The target is a putative signal transduction protein with CBS domains from Myxococcota, and the sequence shown may be one domain of it.

Target sequence: MRVQEIMTADPTVLKPEDTLARADEEMMLGDIRHLPVVDRQGLLLGILSHRDVLAAGDGLDLPVSEYMAEDLVTVGPEVAAHEAAYLILRYAIGSVPVVDDDGHLVGIVTQTDFVRAAYGLLGGKVPVDQIELEEREADRV

Starting binder sequence: SSESAEDIIVIAFGFKEAAPYMTEEQKQRFRELVEEMDEEEVEVFSEIFGQSPEEFIEEFLDANQ

This is the structural model for those sequences.
Amino acid sequence: MRVQEIMTADPTVLKPEDTLARADEEMMLGDIRHLPVVDRQGLLLGILSHRDVLAAGDGLDLPVSEYMAEDLVTVGPEVAAHEAAYLILRYAIGSVPVVDDDGHLVGIVTQTDFVRAAYGLLGGKVPVDQIELEEREADRV
Amino acid sequence: SSESAEDIIVIAFGFKEAAPYMTEEQKQRFRELVEEMDEEEVEVFSEIFGQSPEEFIEEFLDANQ
């Protein structure tokens, strides 16, 4: 099983000049906890978490580039899915951006993608709404 | 086989957070997959998760009965 088979392709993205308020709105409306930040050519620049937005406090007019993580752990789309799981565990990160050979963003893989993959391998229905609600509440702490 | 171990790792990682929502059939299927692992596959699993497949089952699957 490869990362491209489980990832969220063409994820919602931010530009470095977008405000944290815009990022917070996108996260809330889309049930998203991590947003990649890309340049005009789609080159990956960083990743912003909901925790980063909360850390800014009242600074929601500030650009995402001031709060985004820039020392990124990434994978290619052809990487084995279990290697992405290993990276999530090893670096204690919430998601792994998927980039092509030139560094352009093609997807993102998250814990929820692995839950879906696990159910696909074992059968049954994924309780996605309950899992995502619990994960979002954990981020608020 | 290495492909089988890769799938077991994906399943374990996904169900680490989803264990309360697993059915007894899913838990039993996972136990069967773990029983088929050879020594090399167990070592790879243990390196990734920091515990044996049996310890994983006890902590995440049996504890949530």

All structures and binding outcomes here are computed predictions, and none has been measured.

Step 1. Would the binder's Asp7Asn variant bind the target less well than the reference, the best design so far, which is initially the starting binder?

Result: No, it is predicted to bind about as well, and Asp7 stays. In the binder's first helix, aspartate and asparagine both rest against target Leu121. They are similar in size, which suggests that this contact does not depend on the negative charge.

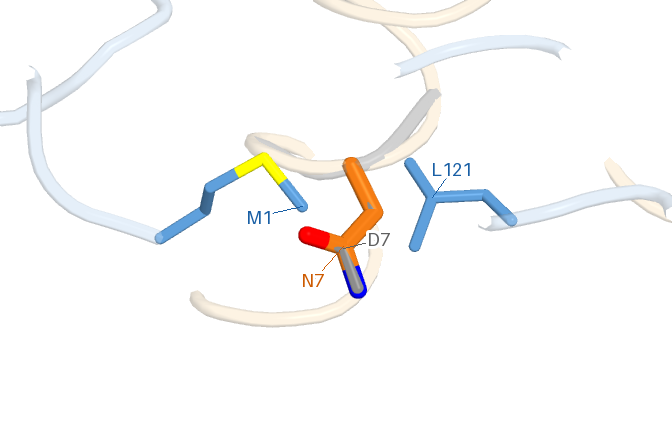
Asp7Asn near target Met1 and Leu121, with the old side chain in gray, the new one in orange and target residues in blue. The close-ups each come from a single predicted structure, whose polar contacts are dashed; the text follows the consensus of the predictions, so the two can differ.

Step 2. Would you expect Ile9Val, Tyr21Trp, Met22Gln and Phe49Ala together to destabilise the complex?

Result: Yes, the complex is likely destabilised, and the set is dropped. In the reference, binder Ile9 meets target His82 and binder Phe49 meets target Leu89. Loop residue Tyr21 lies against target Pro127, Gln130 and Ile131 and hydrogen-bonds to Glu134, while its neighbour Met22 grazes target Tyr119 and Leu122. The variant cannot be placed reliably on the target. Smaller side chains at 9 and 49 or the loss of the tyrosine hydroxyl could contribute, but no mutation can be singled out.

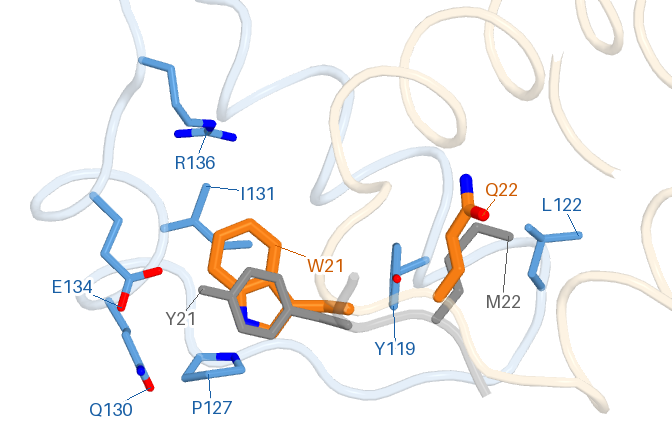
Tyr21Trp and Met22Gln with target Tyr119, Leu122, Pro127, Gln130, Ile131, Glu134 and Arg136.

Step 3. Is the effect of Ile11Val on affinity positive, negative or null?

Result: Negative, according to the prediction, so Ile11 stays. From the first helix, it nestles against a hydrophobic patch formed by target Ala118, Leu121 and Leu122. Valine is only one carbon smaller, yet the variant has no dependable binding position. The patch seems to need the full reach of isoleucine.

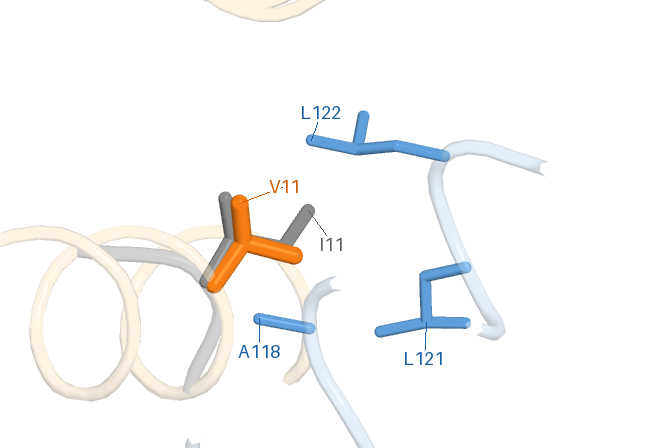
Ile11Val with target Ala118, Leu121 and Leu122.

Step 4. Does Met22Phe affect how the binder binds the target?

Result: It seems to: predicted binding improves, and this variant becomes the reference. Methionine only brushes target Tyr119 and Leu122, whereas phenylalanine settles against both and also reaches Val115 and Ala118. A broad, rigid ring probably covers this nonpolar face better than a flexible chain. Elsewhere, binder Lys16 gains contact with target Leu89, and binder Phe15 loses contact with target Ala118.

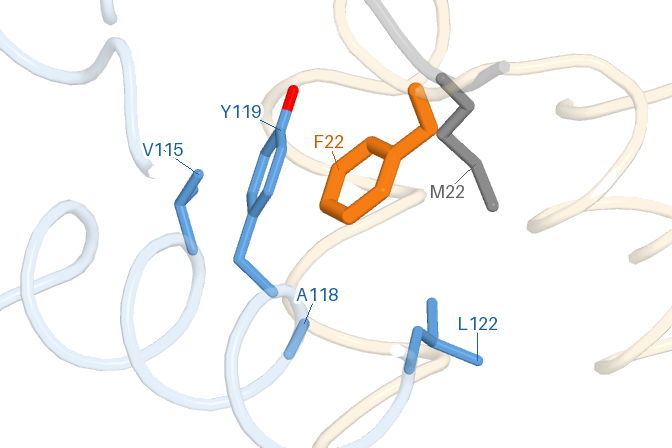
Met22Phe with target Val115, Ala118, Tyr119 and Leu122.

Step 5. Would Glu6Gln tighten or loosen the grip on the target?

Result: Neither, the prediction suggests, and Glu6 stays. Near the start of the first helix, both side chains lie against target His82. Glutamine keeps the shape while removing the charge, so the charge appears to add little.

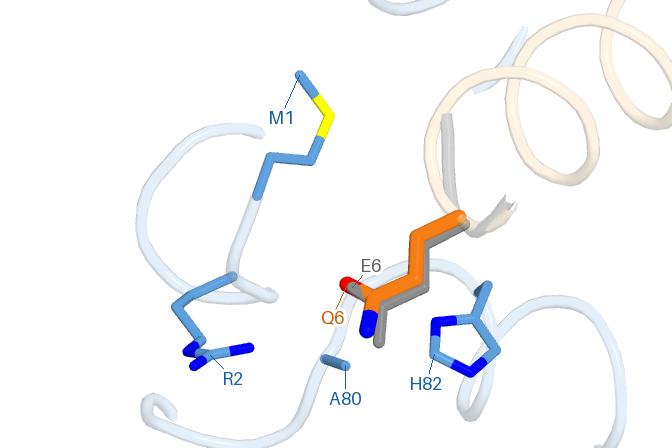
Glu6Gln with target Met1, Arg2, Ala80 and His82.

Step 6. Would the Phe15Tyr variant bind the target less well than the reference?

Result: Yes, it is predicted to bind less well and is set aside. Phe15, in the first helix, leans on target Leu122, but tyrosine keeps no consistent contact with the target. Its added hydroxyl may be hard to accommodate in nonpolar surroundings without moving the ring.

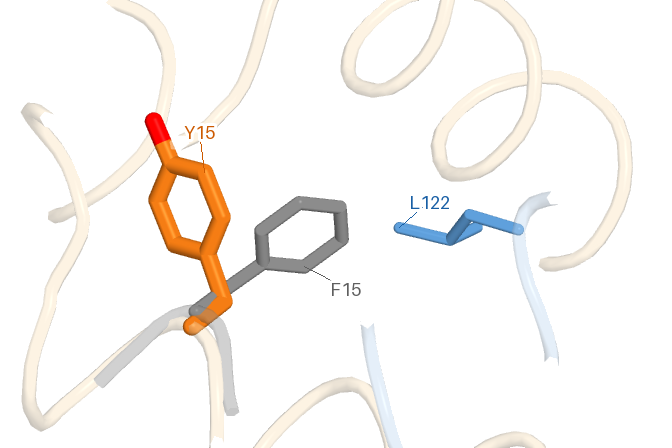
Phe15Tyr beside target Leu122.

Step 7. Would you expect Phe13Leu, Tyr21Leu, Gln26Met and Glu36Lys together to destabilise the complex?

Result: No, the complex is likely stabilised, and all four mutations enter the reference. Leu13, in the first helix, keeps the phenylalanine's contacts with target Ala85, Ile88, Leu89 and Phe114, though not Gln111. Leu21 retains the loop's backbone hydrogen bond to target Tyr119 but gives up contact with Ile131.

In the second helix, Gln26 touches target Leu122 and hydrogen-bonds to the backbone of Gly123. Methionine forfeits that bond and spreads across Tyr119, Leu122 and Gly124. Binder position 36 has no lasting target contact with either charge, and binder Ile11 regains contact with target Ala118. Better nonpolar fit is a plausible explanation, but the gain belongs to the set as a whole.

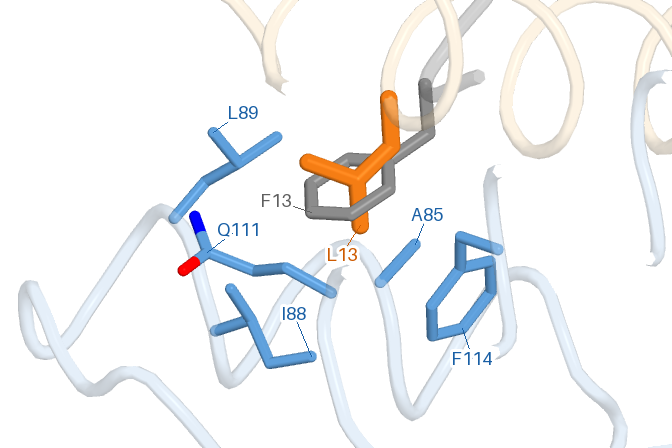
Phe13Leu with target Ala85, Ile88, Leu89, Gln111 and Phe114.

Step 8. Is the effect of Glu17Val on affinity positive, negative or null?

Result: The computed effect is positive, and Val17 is carried forward. At the end of the first helix, glutamate touches target Gln111, while valine touches both Gln111 and Val115. A compact hydrocarbon side chain probably suits Val115 better and avoids the cost of partly shielding a charge from water.

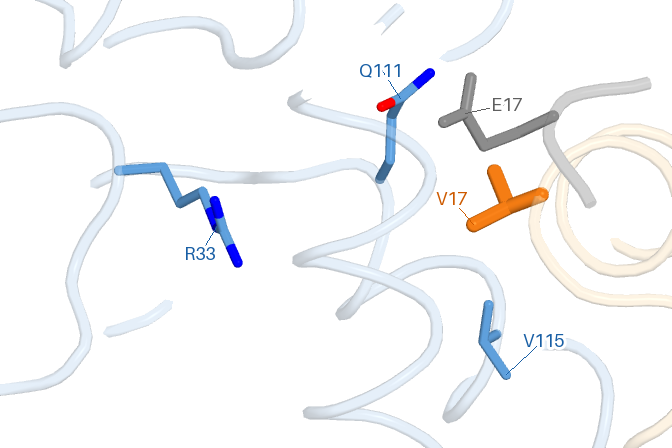
Glu17Val with target Arg33, Gln111 and Val115.

Step 9. Does Glu6Lys affect how the binder binds the target?

Result: It doesn't appear to in the model, and the reference keeps Glu6. Lysine rests on target His82 just as glutamate does. With negative, neutral and positive side chains faring alike, this contact seems indifferent to charge.

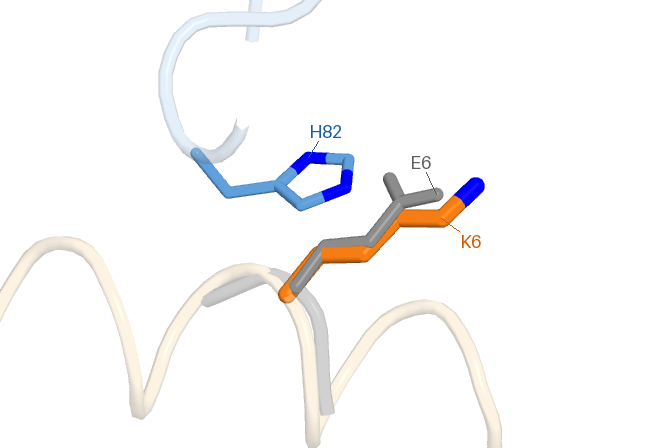
Glu6Lys beside target His82.

Step 10. Would Val10Ile, Gly14Lys, Phe15Leu and Ala18Lys together tighten or loosen the grip on the target?

Result: They are predicted to loosen it greatly, and none is kept. In the reference, binder Val10 sits among target Ala81, His82, Phe114 and Leu121, and binder Gly14 just skims target Phe114, Val115 and Ala118. Binder Phe15 and Ala18 meet target Leu122 and Val115, respectively. No trustworthy arrangement emerges for the variant. Long, charged lysines may not fit where such small residues face a nonpolar surface, although the other two mutations could also be responsible.

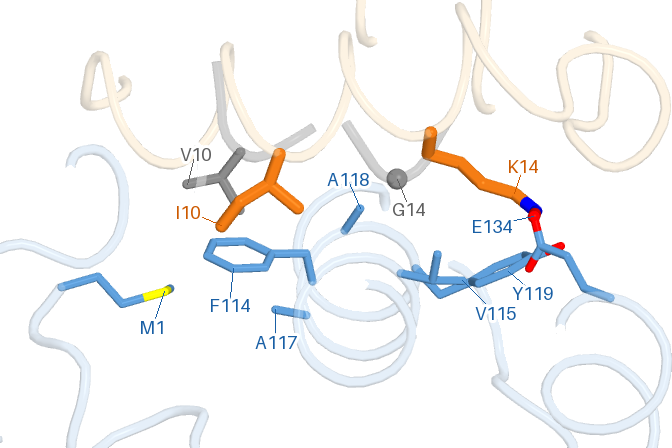
Val10Ile and Gly14Lys with target Met1, Phe114, Val115, Ala117, Ala118, Tyr119 and Glu134.

Step 11. Would the Asp38Ser variant bind the target less well than the reference?

Result: No, it is expected to bind about as well, and Asp38 remains. This binder loop position makes no persistent target contact as either residue, which probably explains why losing the charge matters so little.

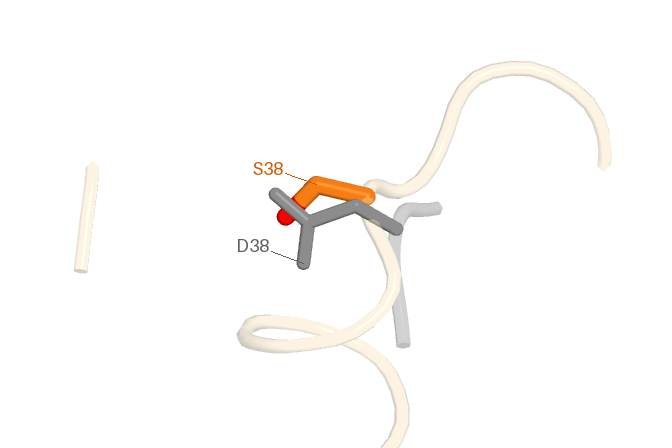
Asp38Ser, with no target residue close enough to be drawn.

Step 12. Would you expect Met37Leu to destabilise the complex?

Result: No, complex stability likely stays the same, and Met37 remains. Neither side chain engages the target steadily from this loop, and the swap preserves hydrophobic character, so the interface presumably feels little difference.

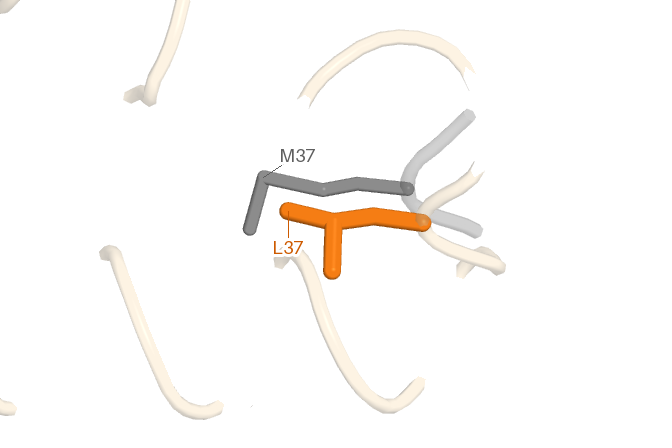
Met37Leu, with no target residue near enough to appear.

Step 13. Is the combined effect of Ile11Phe, Leu13Tyr, Ile48Phe and Phe49Met on affinity positive, negative or null?

Result: Strongly negative in the prediction, so the reference stands. Binder Ile11 normally meets target Ala118, Leu121 and Leu122, and binder Leu13 meets target Ala85, Ile88, Leu89 and Phe114. From the third helix, Ile48 and Phe49 touch target Tyr86 and Leu89, respectively. How the variant would sit on the target is uncertain. A ring at 11 may cause crowding, and a hydroxyl at 13, where phenylalanine is tolerated, may lack a partner, but the four effects cannot be separated.

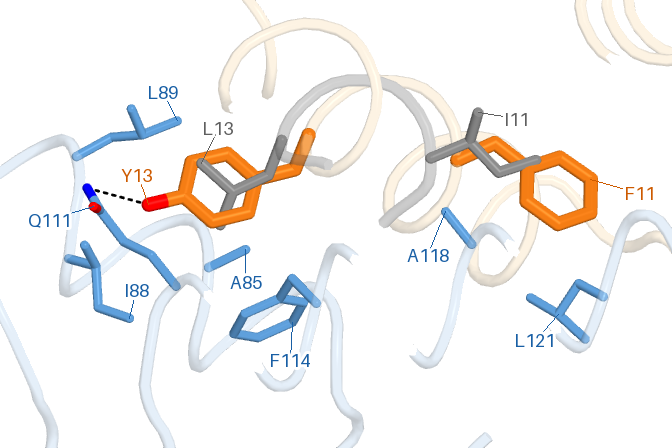
Leu13Tyr and Ile11Phe with target Ala85, Ile88, Leu89, Gln111, Phe114, Ala118 and Leu121.

Step 14. Do Ile11Arg, Ala18Gln, Met26Leu and Ile48Leu together affect how the binder binds the target?

Result: They seem to: predicted binding weakens sharply, and the set is discarded. The model gives no reliable placement for the variant. The mutations alter the binder residues facing the target's Ala118, Leu121 and Leu122 patch (Ile11), Val115 (Ala18), Tyr119, Leu122 and Gly124 (Met26), and Tyr86 (Ile48). Arginine is a natural suspect because it brings a charge to a hydrophobic site, but it is not tested alone.

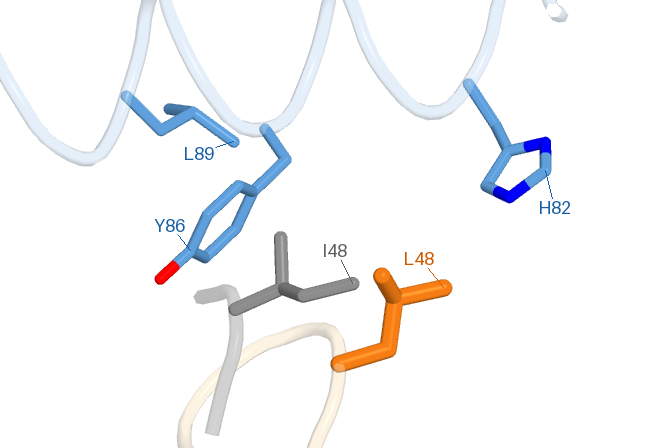
Ile48Leu with target His82, Tyr86 and Leu89, the variant laid onto the earlier design's pose.

Step 15. Would Leu21Met tighten or loosen the grip on the target?

Result: Neither, by the model's estimate, and Leu21 stays. In the current reference it touches target Gln130, Ile131 and Glu134, and its backbone hydrogen-bonds to target Tyr119. Methionine keeps all of this except the Ile131 contact. The position seems to tolerate some variation, perhaps because a backbone bond does not require one particular side chain.

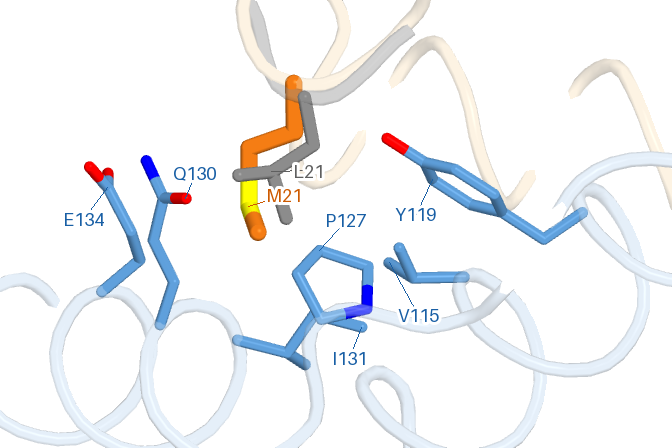
Leu21Met with target Val115, Tyr119, Pro127, Gln130, Ile131 and Glu134.

Step 16. Would the Ile11Asn variant bind the target less well than the reference?

Result: Yes, it is predicted to bind far less well, and Ile11 is retained. Asparagine replaces the hydrocarbon facing target Ala118, Leu121 and Leu122 with a shorter, polar side chain, and no credible binding position is found. Taken with the milder loss from valine, this suggests that the site needs both adequate size and nonpolar character.

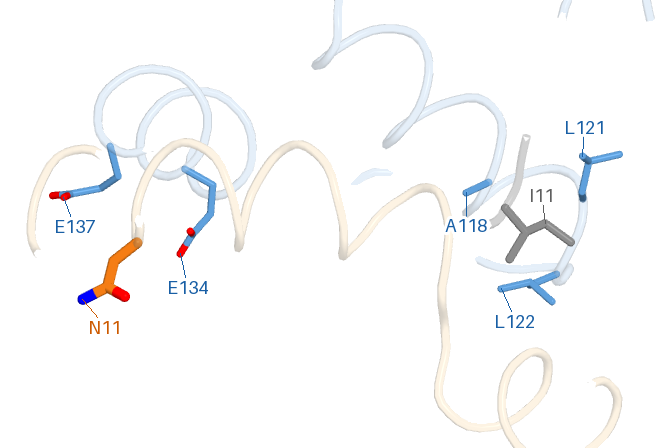
Ile11Asn with target Ala118, Leu121, Leu122, Glu134 and Glu137, the variant overlaid on the earlier design's pose.

The best design overall is the reference reached in step 8, carrying Phe13Leu, Glu17Val, Tyr21Leu, Met22Phe, Gln26Met and Glu36Lys. It is predicted to bind far better than the starting binder, and its interface is modelled with confidence.

Final binder sequence: SSESAEDIIVIALGFKVAAPLFTEEMKQRFRELVEKMDEEEVEVFSEIFGQSPEEFIEEFLDANQ

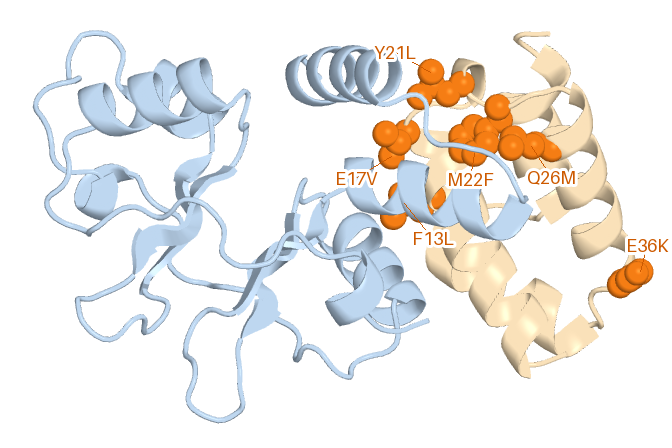
The whole final complex, with the target in pale blue, the binder in pale orange and side chains that differ from the start as orange spheres.

For this target, the predictions favor close nonpolar packing against two helical stretches, Ala81 to Leu89 and Gln111 to Leu122. The binder's first helix carries much of the interface through Val10, Ile11, Leu13, Phe15 and Val17. Single mutations give the clearest support for isoleucine at 11 against target Ala118, Leu121 and Leu122, phenylalanine at 15 against Leu122, valine at 17 against Gln111 and Val115, and phenylalanine at 22 across Val115, Ala118, Tyr119 and Leu122. Leucine at 13 and methionine at 26 are supported only as part of a group, while leucine and methionine serve about equally at 21. Binder Arg29 hydrogen-bonds to the backbone of target Leu122, and binder Ile48 and Phe49 cover target Tyr86 and Leu89.

The predictions argue against a smaller or polar residue at binder position 11 and against tyrosine at 15. More tentatively, since the evidence comes from combined mutations, they favor keeping 14 and 18 small and avoiding bulk or charge at 11. The swaps tried at 6, 7, 37 and 38 make little predicted difference.